How can a small protein cover scattered hydrophobic patches while also satisfying the charged side chains and exposed backbone between them? That is the problem posed by this site on a DUF4325 domain-containing protein from Methylobacteriaceae. None of these binders has been made or assayed, and their structures and binding effects are all computed.

Target: MVIRIIDIVPGADTGTQGNIVYLCLKKLLETNHVVIVSFEDIETATSSFVNAAFVQLLDVLSFLEFKDRIKVTKSGKQINDMIKTRMLQESSKIAA

Starting minibinder, 91 residues: SPEARAERERFIANWALTTLRLMASRPFSRDSAEVLISLFEEMAEHSSPELRRLLRRVIRRLREALAKAEEVEEEEYVSMDELFDSDFEDQ

Structure prediction before any mutation:
Amino acid sequence: MVIRIIDIVPGADTGTQGNIVYLCLKKLLETNHVVIVSFEDIETATSSFVNAAFVQLLDVLSFLEFKDRIKVTKSGKQINDMIKTRMLQESSKIAA
Amino acid sequence: SPEARAERERFIANWALTTLRLMASRPFSRDSAEVLISLFEEMAEHSSPELRRLLRRVIRRLREALAKAEEVEEEEYVSMDELFDSDFEDQ
Repeated sequence: MVIRIIDIVPGADTGTQGNIVYLCLKKLLETNHVVIVSFEDIETATSSFVNAAFVQLLDVLSFLEFKDRIKVTKSGKQINDMIKTRMLQESSKIAA
Repeated sequence: SPEARAERERFIANWALTTLRLMASRPFSRDSAEVLISLFEEMAEHSSPELRRLLRRVIRRLREALAKAEEVEEEEYVSMDELFDSDFEDQ
């Protein structure tokens, strides 16, 4: 299962865009063990987008489950760094 | 509350209109069209008659796009384990 973000929203710039992606991911995870998220044609992602799309998944997944079930493709360094930073910061709060 | 319902209606309407615009600008992947159909069908069940009409139109367009869509080939991907273990990315 591969979802392209640019099919769903026009960019990775806002929390609203991220929330739309989150709803898609949550739905896909009901019937797919692994979901691949494609950043095709998206150069950067804001923290607001990443918080809404990925960090919010920690409301329904453990951090271990997130790492096992969510994959990314065609993401550049800035996007990878944003996801890593935001997810690690939020997962450390939950682990307490 | 009536305010929460109105906000939900606006959010879904804007999402549906955005989907129509994106469909007009480029081909959709099969998987993307399928998830949107599923979600819009669920949302239509709890929507006002006006919003439900919009959602049915969007769903019809998504089904037309799905019938013509080709599968996106899977490419190499970065697992979250690999992403969080950035030392493997320095090779």

Each variant is compared with the parent, the best design so far. Residues belong to the binder unless marked as the target's.

Q: What do the loop mutations V78Y, S79D and F88A do?

A: Predicted affinity holds steady, so the parent stays. Y78 keeps the backbone hydrogen bond to target V72 and adds packing against target V72 and N80, while D79 turns a contact with target K71 into a salt bridge. Position 88 remains unengaged. L83 loses target K84, which may offset the additions.

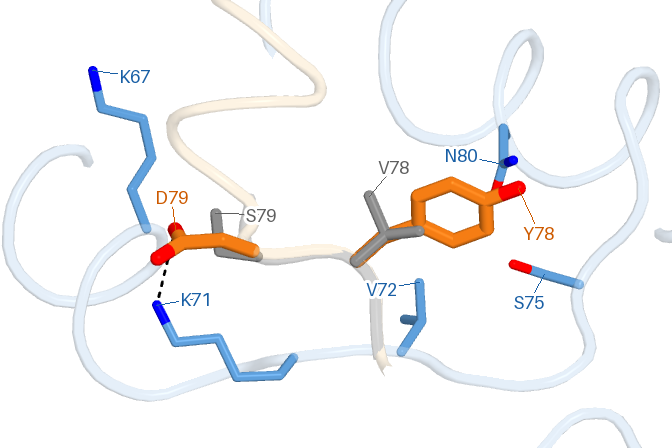
V78Y and S79D near target K71, V72 and N80, with old side chains gray, new ones orange and target residues blue. Throughout, dashed lines are the polar contacts of just the one model drawn; the text counts only contacts that most of the models share.

Q: How about L36H in helix 2, with Y77E in a loop?

A: A large loss is predicted. H36 still meets target I8, but E77 only grazes target I36, K71 and T73, where tyrosine rested. D31 and S32 also lose hydrogen bonds to the target backbone. Polar histidine may suit its hydrophobic neighbour poorly, though neither mutation is isolated.

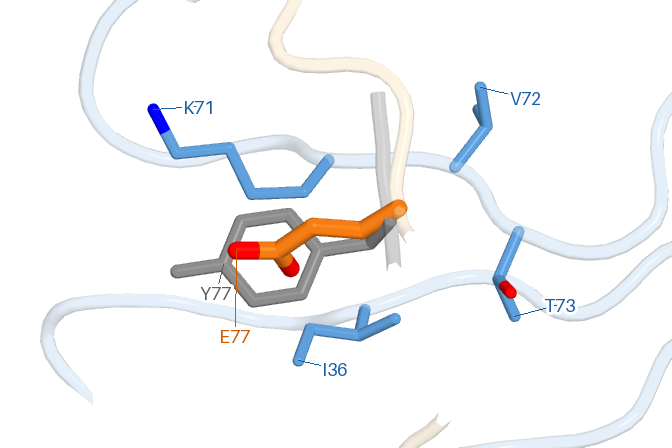
Y77E beside target I36, K71, V72 and T73.

Q: Suppose we combine S29Q, E42I and L83R?

A: Expected affinity is about the same. Q29 gives up serine's side-chain hydrogen bond to target D7, keeps the backbone one and reaches target R4. I42 cannot form the salt bridge to target K27, and R83 leaves target N80 and K84. These lost contacts appear dispensable or compensated.

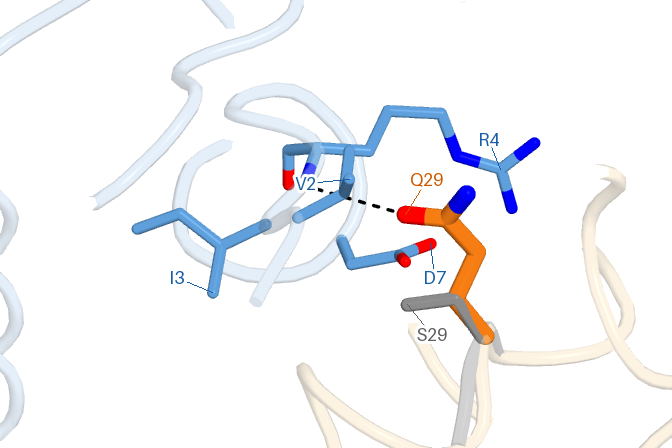
S29Q near target R4 and D7.

Q: What follows from L39Y in helix 2 and E75R in a loop?

A: The pair is expected to reduce affinity. Y39 keeps target K27 but trades target C24 for L23, perhaps because the ring fits leucine's place poorly. Reversing the charge at position 75 removes a salt bridge to target K74.

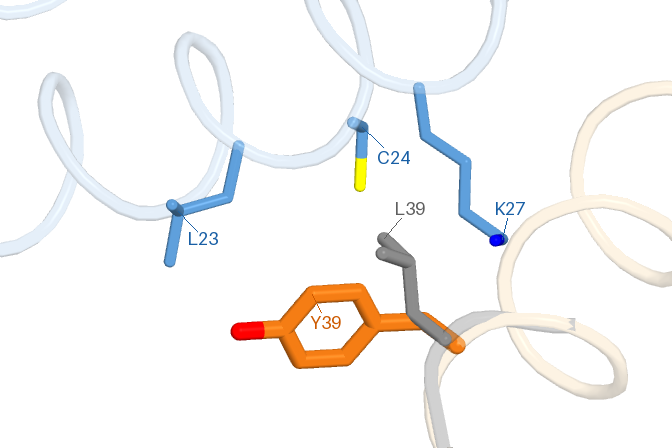
L39Y beside target L23, C24 and K27.

Q: And L22Y in helix 1, with F28S and S29I in the following loop?

A: Modelled affinity falls sharply. Y22 retains leucine's contacts, but S28 scarcely reaches target D7, and I29 loses both the side-chain and backbone hydrogen bonds to it. P27 and S32 lose their bonds to target R4, suggesting that the loop's polar network is disturbed.

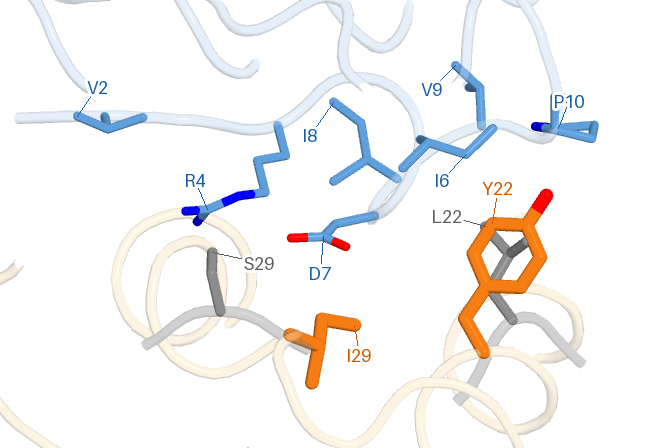
L22Y and S29I near target R4, D7, I8, V9 and P10.

Q: Where do the helical mutations F11Y, L39H and L83Y lead?

A: To a predicted loss. These positions offered only packing before and now hydrogen-bond to the target's N19, L23 backbone and D81, respectively. However, Y11 loses target I20 and V35 loses target K27. The new bonds may not repay the cost of taking polar groups out of water.

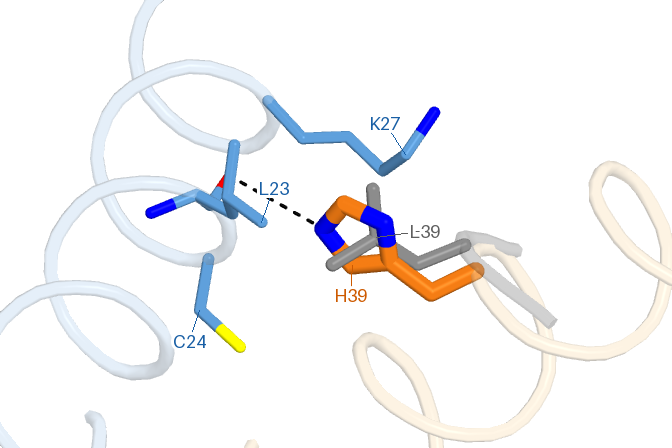
L39H with target L23, C24 and K27.

Q: What happens with F28W, S32E and Y77F?

A: The predicted loss is large. The binder cannot be placed reliably, so there are no new contacts to read. In the parent, S32 hydrogen-bonds to target D7, where a longer, negative glutamate could be crowded and repelled, but that is conjecture.

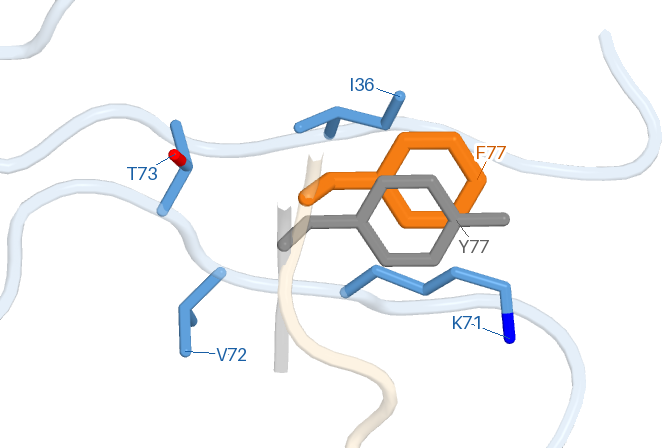
Y77F with target I36, K71, V72 and T73.

Q: How does a variant carrying T18R, E75K and L83Q fare?

A: It is expected to reduce affinity greatly. In helix 1, R18 settles against target P10 while L22 loses it. K75 forfeits the salt bridge to target K74, and Q83 leaves target N80 and K84. Since L83R shed the same packing without an overall penalty, the other changes may matter more.

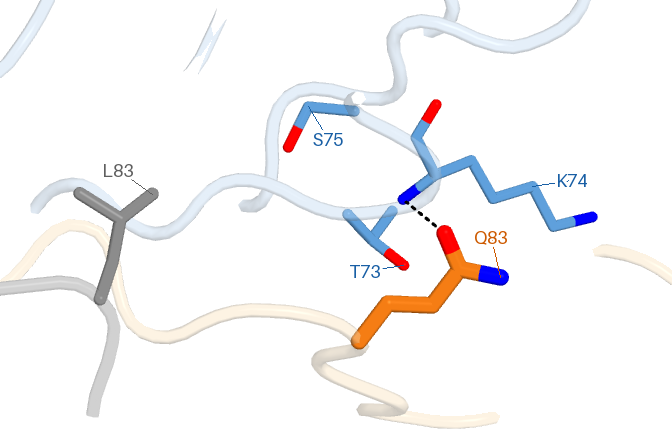
L83Q near target T73, K74 and S75, with the old binder overlaid on the new pose.

Q: What of the loop mutations F28L, E74A and V78I?

A: They bring a predicted gain, and this variant becomes the parent. A74 nestles against target I36 and T73, whereas glutamate only brushed target M1 and V2. L28 keeps target D7, and I78 keeps the backbone bond to target V72. L83 adds target I83, and S86 bonds to target K84. A small nonpolar residue plausibly suits the strand surface, but the mutations share the credit.

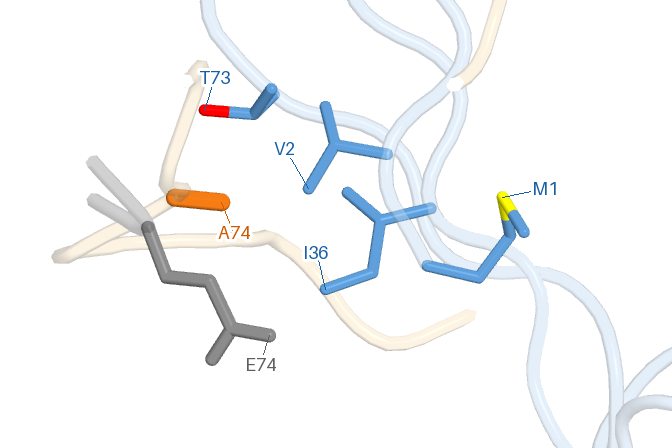
E74A among target M1, V2, I36 and T73.

Q: What if helix 2 takes S32L and L36K, alongside Y77I?

A: Computed affinity drops. L32 cannot make serine's hydrogen bonds to target R4 and D7, and K36 exchanges packing against target I8 for a bond to the backbone of target D7. I77 preserves tyrosine's contacts, which points toward helix 2 as the cause.

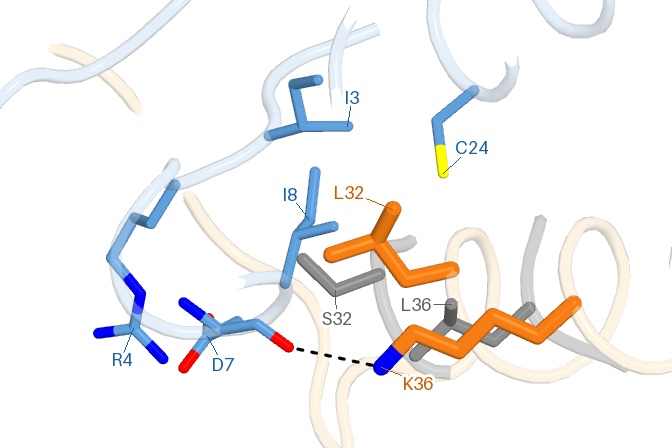
S32L and L36K near target R4, D7 and I8.

Q: What would you expect from F11E, E70S and S79N?

A: A loss is predicted. In helix 1, E11 abandons the patch formed by target T16, I20 and L23, probably too nonpolar for a carboxylate. S70 loses a salt bridge to target R4. A new hydrogen bond from N79 to target K71 apparently cannot compensate.

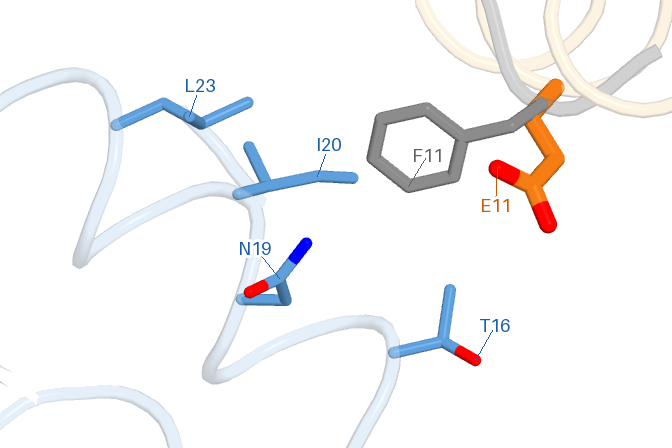
F11E near target T16, N19, I20 and L23.

Q: How does helix 2 respond to V35F and E42N?

A: With a large predicted loss. F35 touches target C24, K27 and L28 as valine did, but F11, W15 and L39 each lose a contact. N42 drops the salt bridge to target K27, a loss tolerated earlier, so the ring's bulk is the likelier cause.

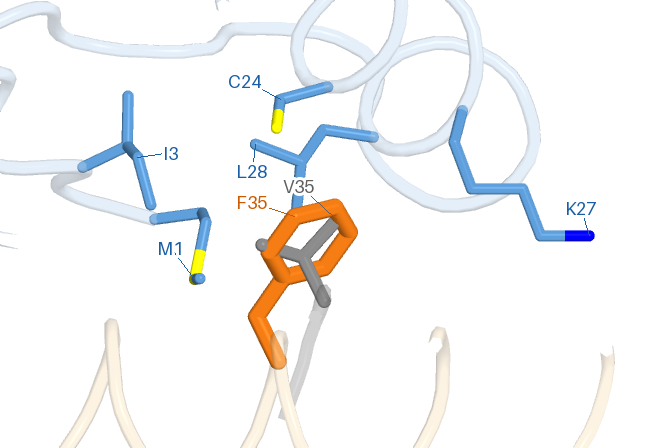
V35F beside target C24, K27 and L28.

Q: What comes of L36Y, A74G and E76D?

A: Together they are expected to reduce affinity sharply. Y36 keeps target I8 and adds bonds to the target backbone, but V35 loses target C24. G74 gives up alanine's packing against target I36 and T73, while D76 retains the backbone bond to target T73. Crowding in the helix and a looser loop could both contribute.

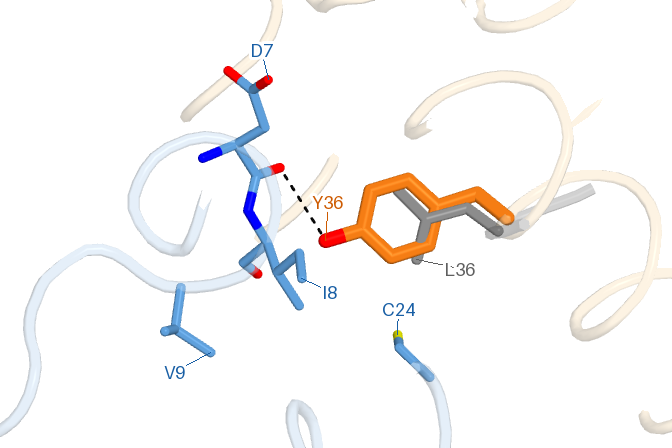
L36Y near target D7, I8, V9 and C24.

Q: And W15Y in helix 1, with E89T in the tail?

A: Predicted affinity hardly moves. Y15 keeps target I20 and swaps target L23 for a hydrogen bond to the backbone of target I8, while T89 lets go of target K77. Other contacts come and go, perhaps balancing out.

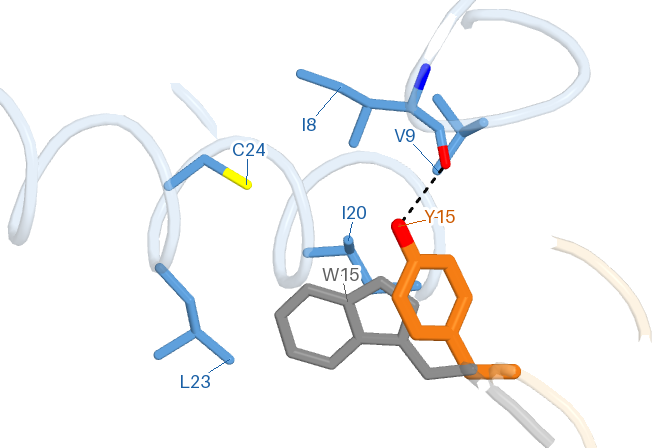
W15Y with target I8, I20 and L23.

Q: Suppose the loops carry L28Y, E76Q and S79Y?

A: The result is a predicted loss. All three keep their partners, target D7, T73 and K71, and Y28 adds a bond to the backbone of target D7. S86 loses its bond to target K84, but the contacts offer no clear explanation.

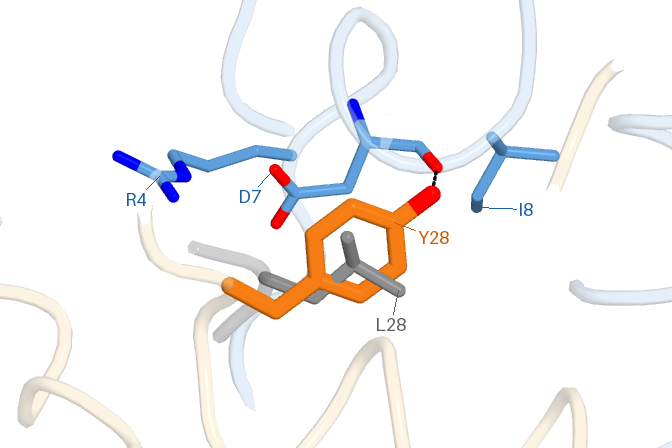
L28Y near target R4, D7 and I8.

Q: What do D31S in helix 2 and D85S in the tail do?

A: They are expected to enhance affinity, and both pass into the new parent. S31 touches target M1 and bonds to the backbone of target V2, just as aspartate did. Position 85, previously free, only skims target K84, to which S86 loses its bond. The contacts do not explain the gain, though trimming charge from an acidic binder might help.

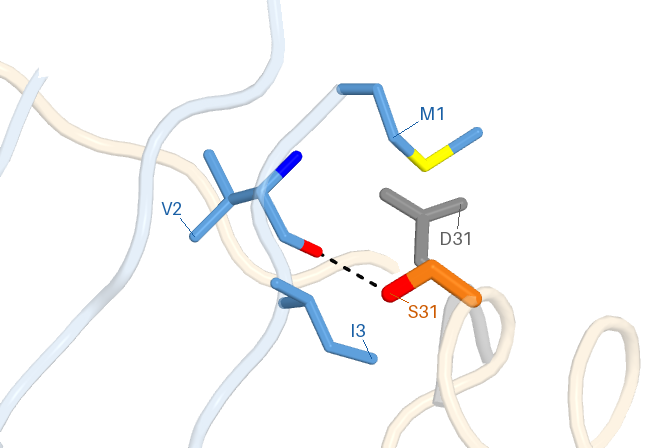
D31S beside target M1, V2 and I3.

Q: How about E42D, Y77E and D90G?

A: Modelled affinity stays level. D42 preserves the salt bridge to target K27, and G90 releases target K77. This time E77 holds target I36 and K71 and forms a salt bridge with the lysine. That casts more suspicion on L36H in the earlier pairing, although the parent differs.

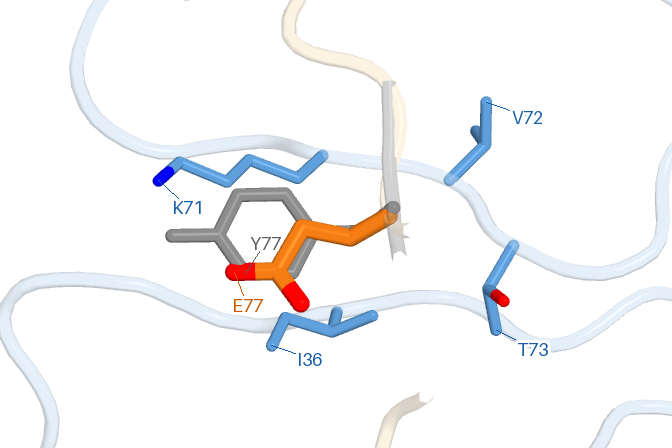
Y77E near target I36, K71, V72 and T73.

Q: What if helix 4 takes M80W, and the tail D90S and Q91D?

A: No real change is predicted. W80 keeps most of methionine's neighbours, trades target K71 for I83 and bonds to the backbone of target I70, suggesting room for a larger group. S90 loses target K77, and position 91 stays free.

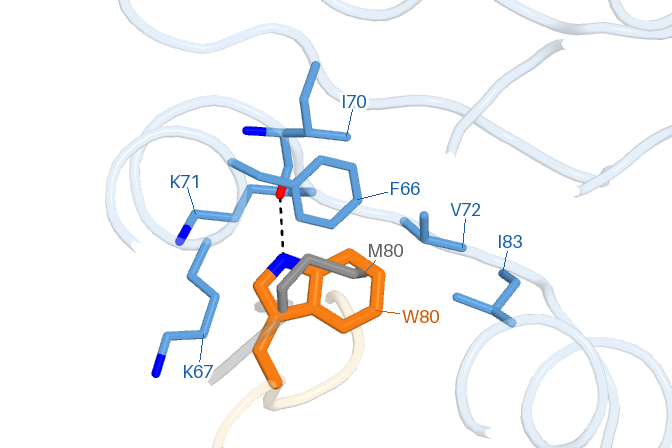
M80W among target F66, K67, I70, V72 and I83.

Q: Where do L22M in helix 1 and F84L in helix 4 leave us?

A: Roughly even in expected affinity. M22 retains target I8, V9 and P10 and adds target D7. The smaller L84 loses target F66 and M87 but holds target F63, K67, K84 and L88. Staying hydrophobic may be enough at both positions.

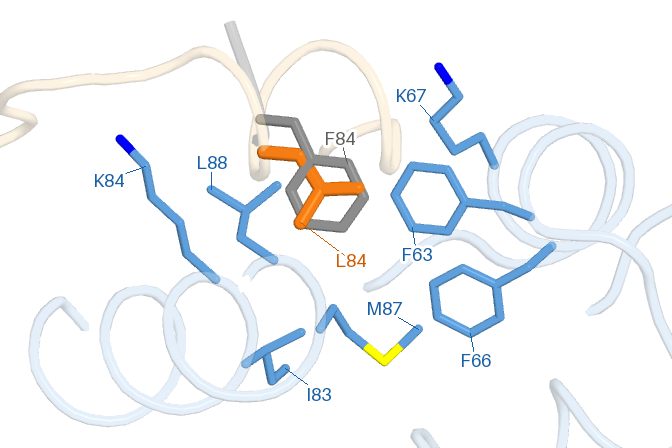
F84L among target F63, F66, M87 and L88.

The best design carries F28L, D31S, E74A, V78I and D85S. Its interface is modelled with confidence, and it shows a large predicted gain over the start.

Final sequence: SPEARAERERFIANWALTTLRLMASRPLSRSSAEVLISLFEEMAEHSSPELRRLLRRVIRRLREALAKAEEVEAEEYISMDELFSSDFEDQ

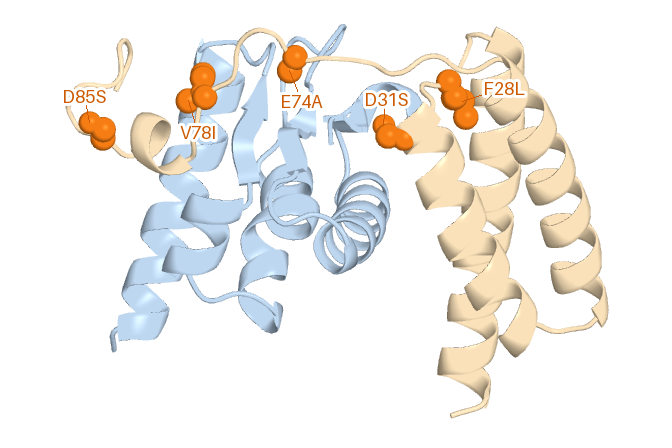
The final complex, with the target pale blue, the binder pale orange and the mutated side chains as orange spheres.

So what does this target want? The predictions favor hydrophobic helix faces: aromatics at 11 and 15 against target I20 and L23, and compact aliphatic residues at 35, 36 and 39 against target I8, C24 and K27. Nearby, they favor keeping the hydrogen bonds from S32 and the backbone of position 29 to target D7.

Along the target's strands, they favor a small nonpolar residue at 74 and backbone bonds from 76 and 78 to target T73 and V72, followed by hydrophobic side chains at 80 and 84, where size is more negotiable. Variants that put rings or charge at 35, 36 or 39, enlarge S32, charge position 11 or make position 75 positive all show predicted losses, although each carries other mutations too. Extra hydrogen bonds are a poor guide to predicted affinity here when they come at the expense of existing packing.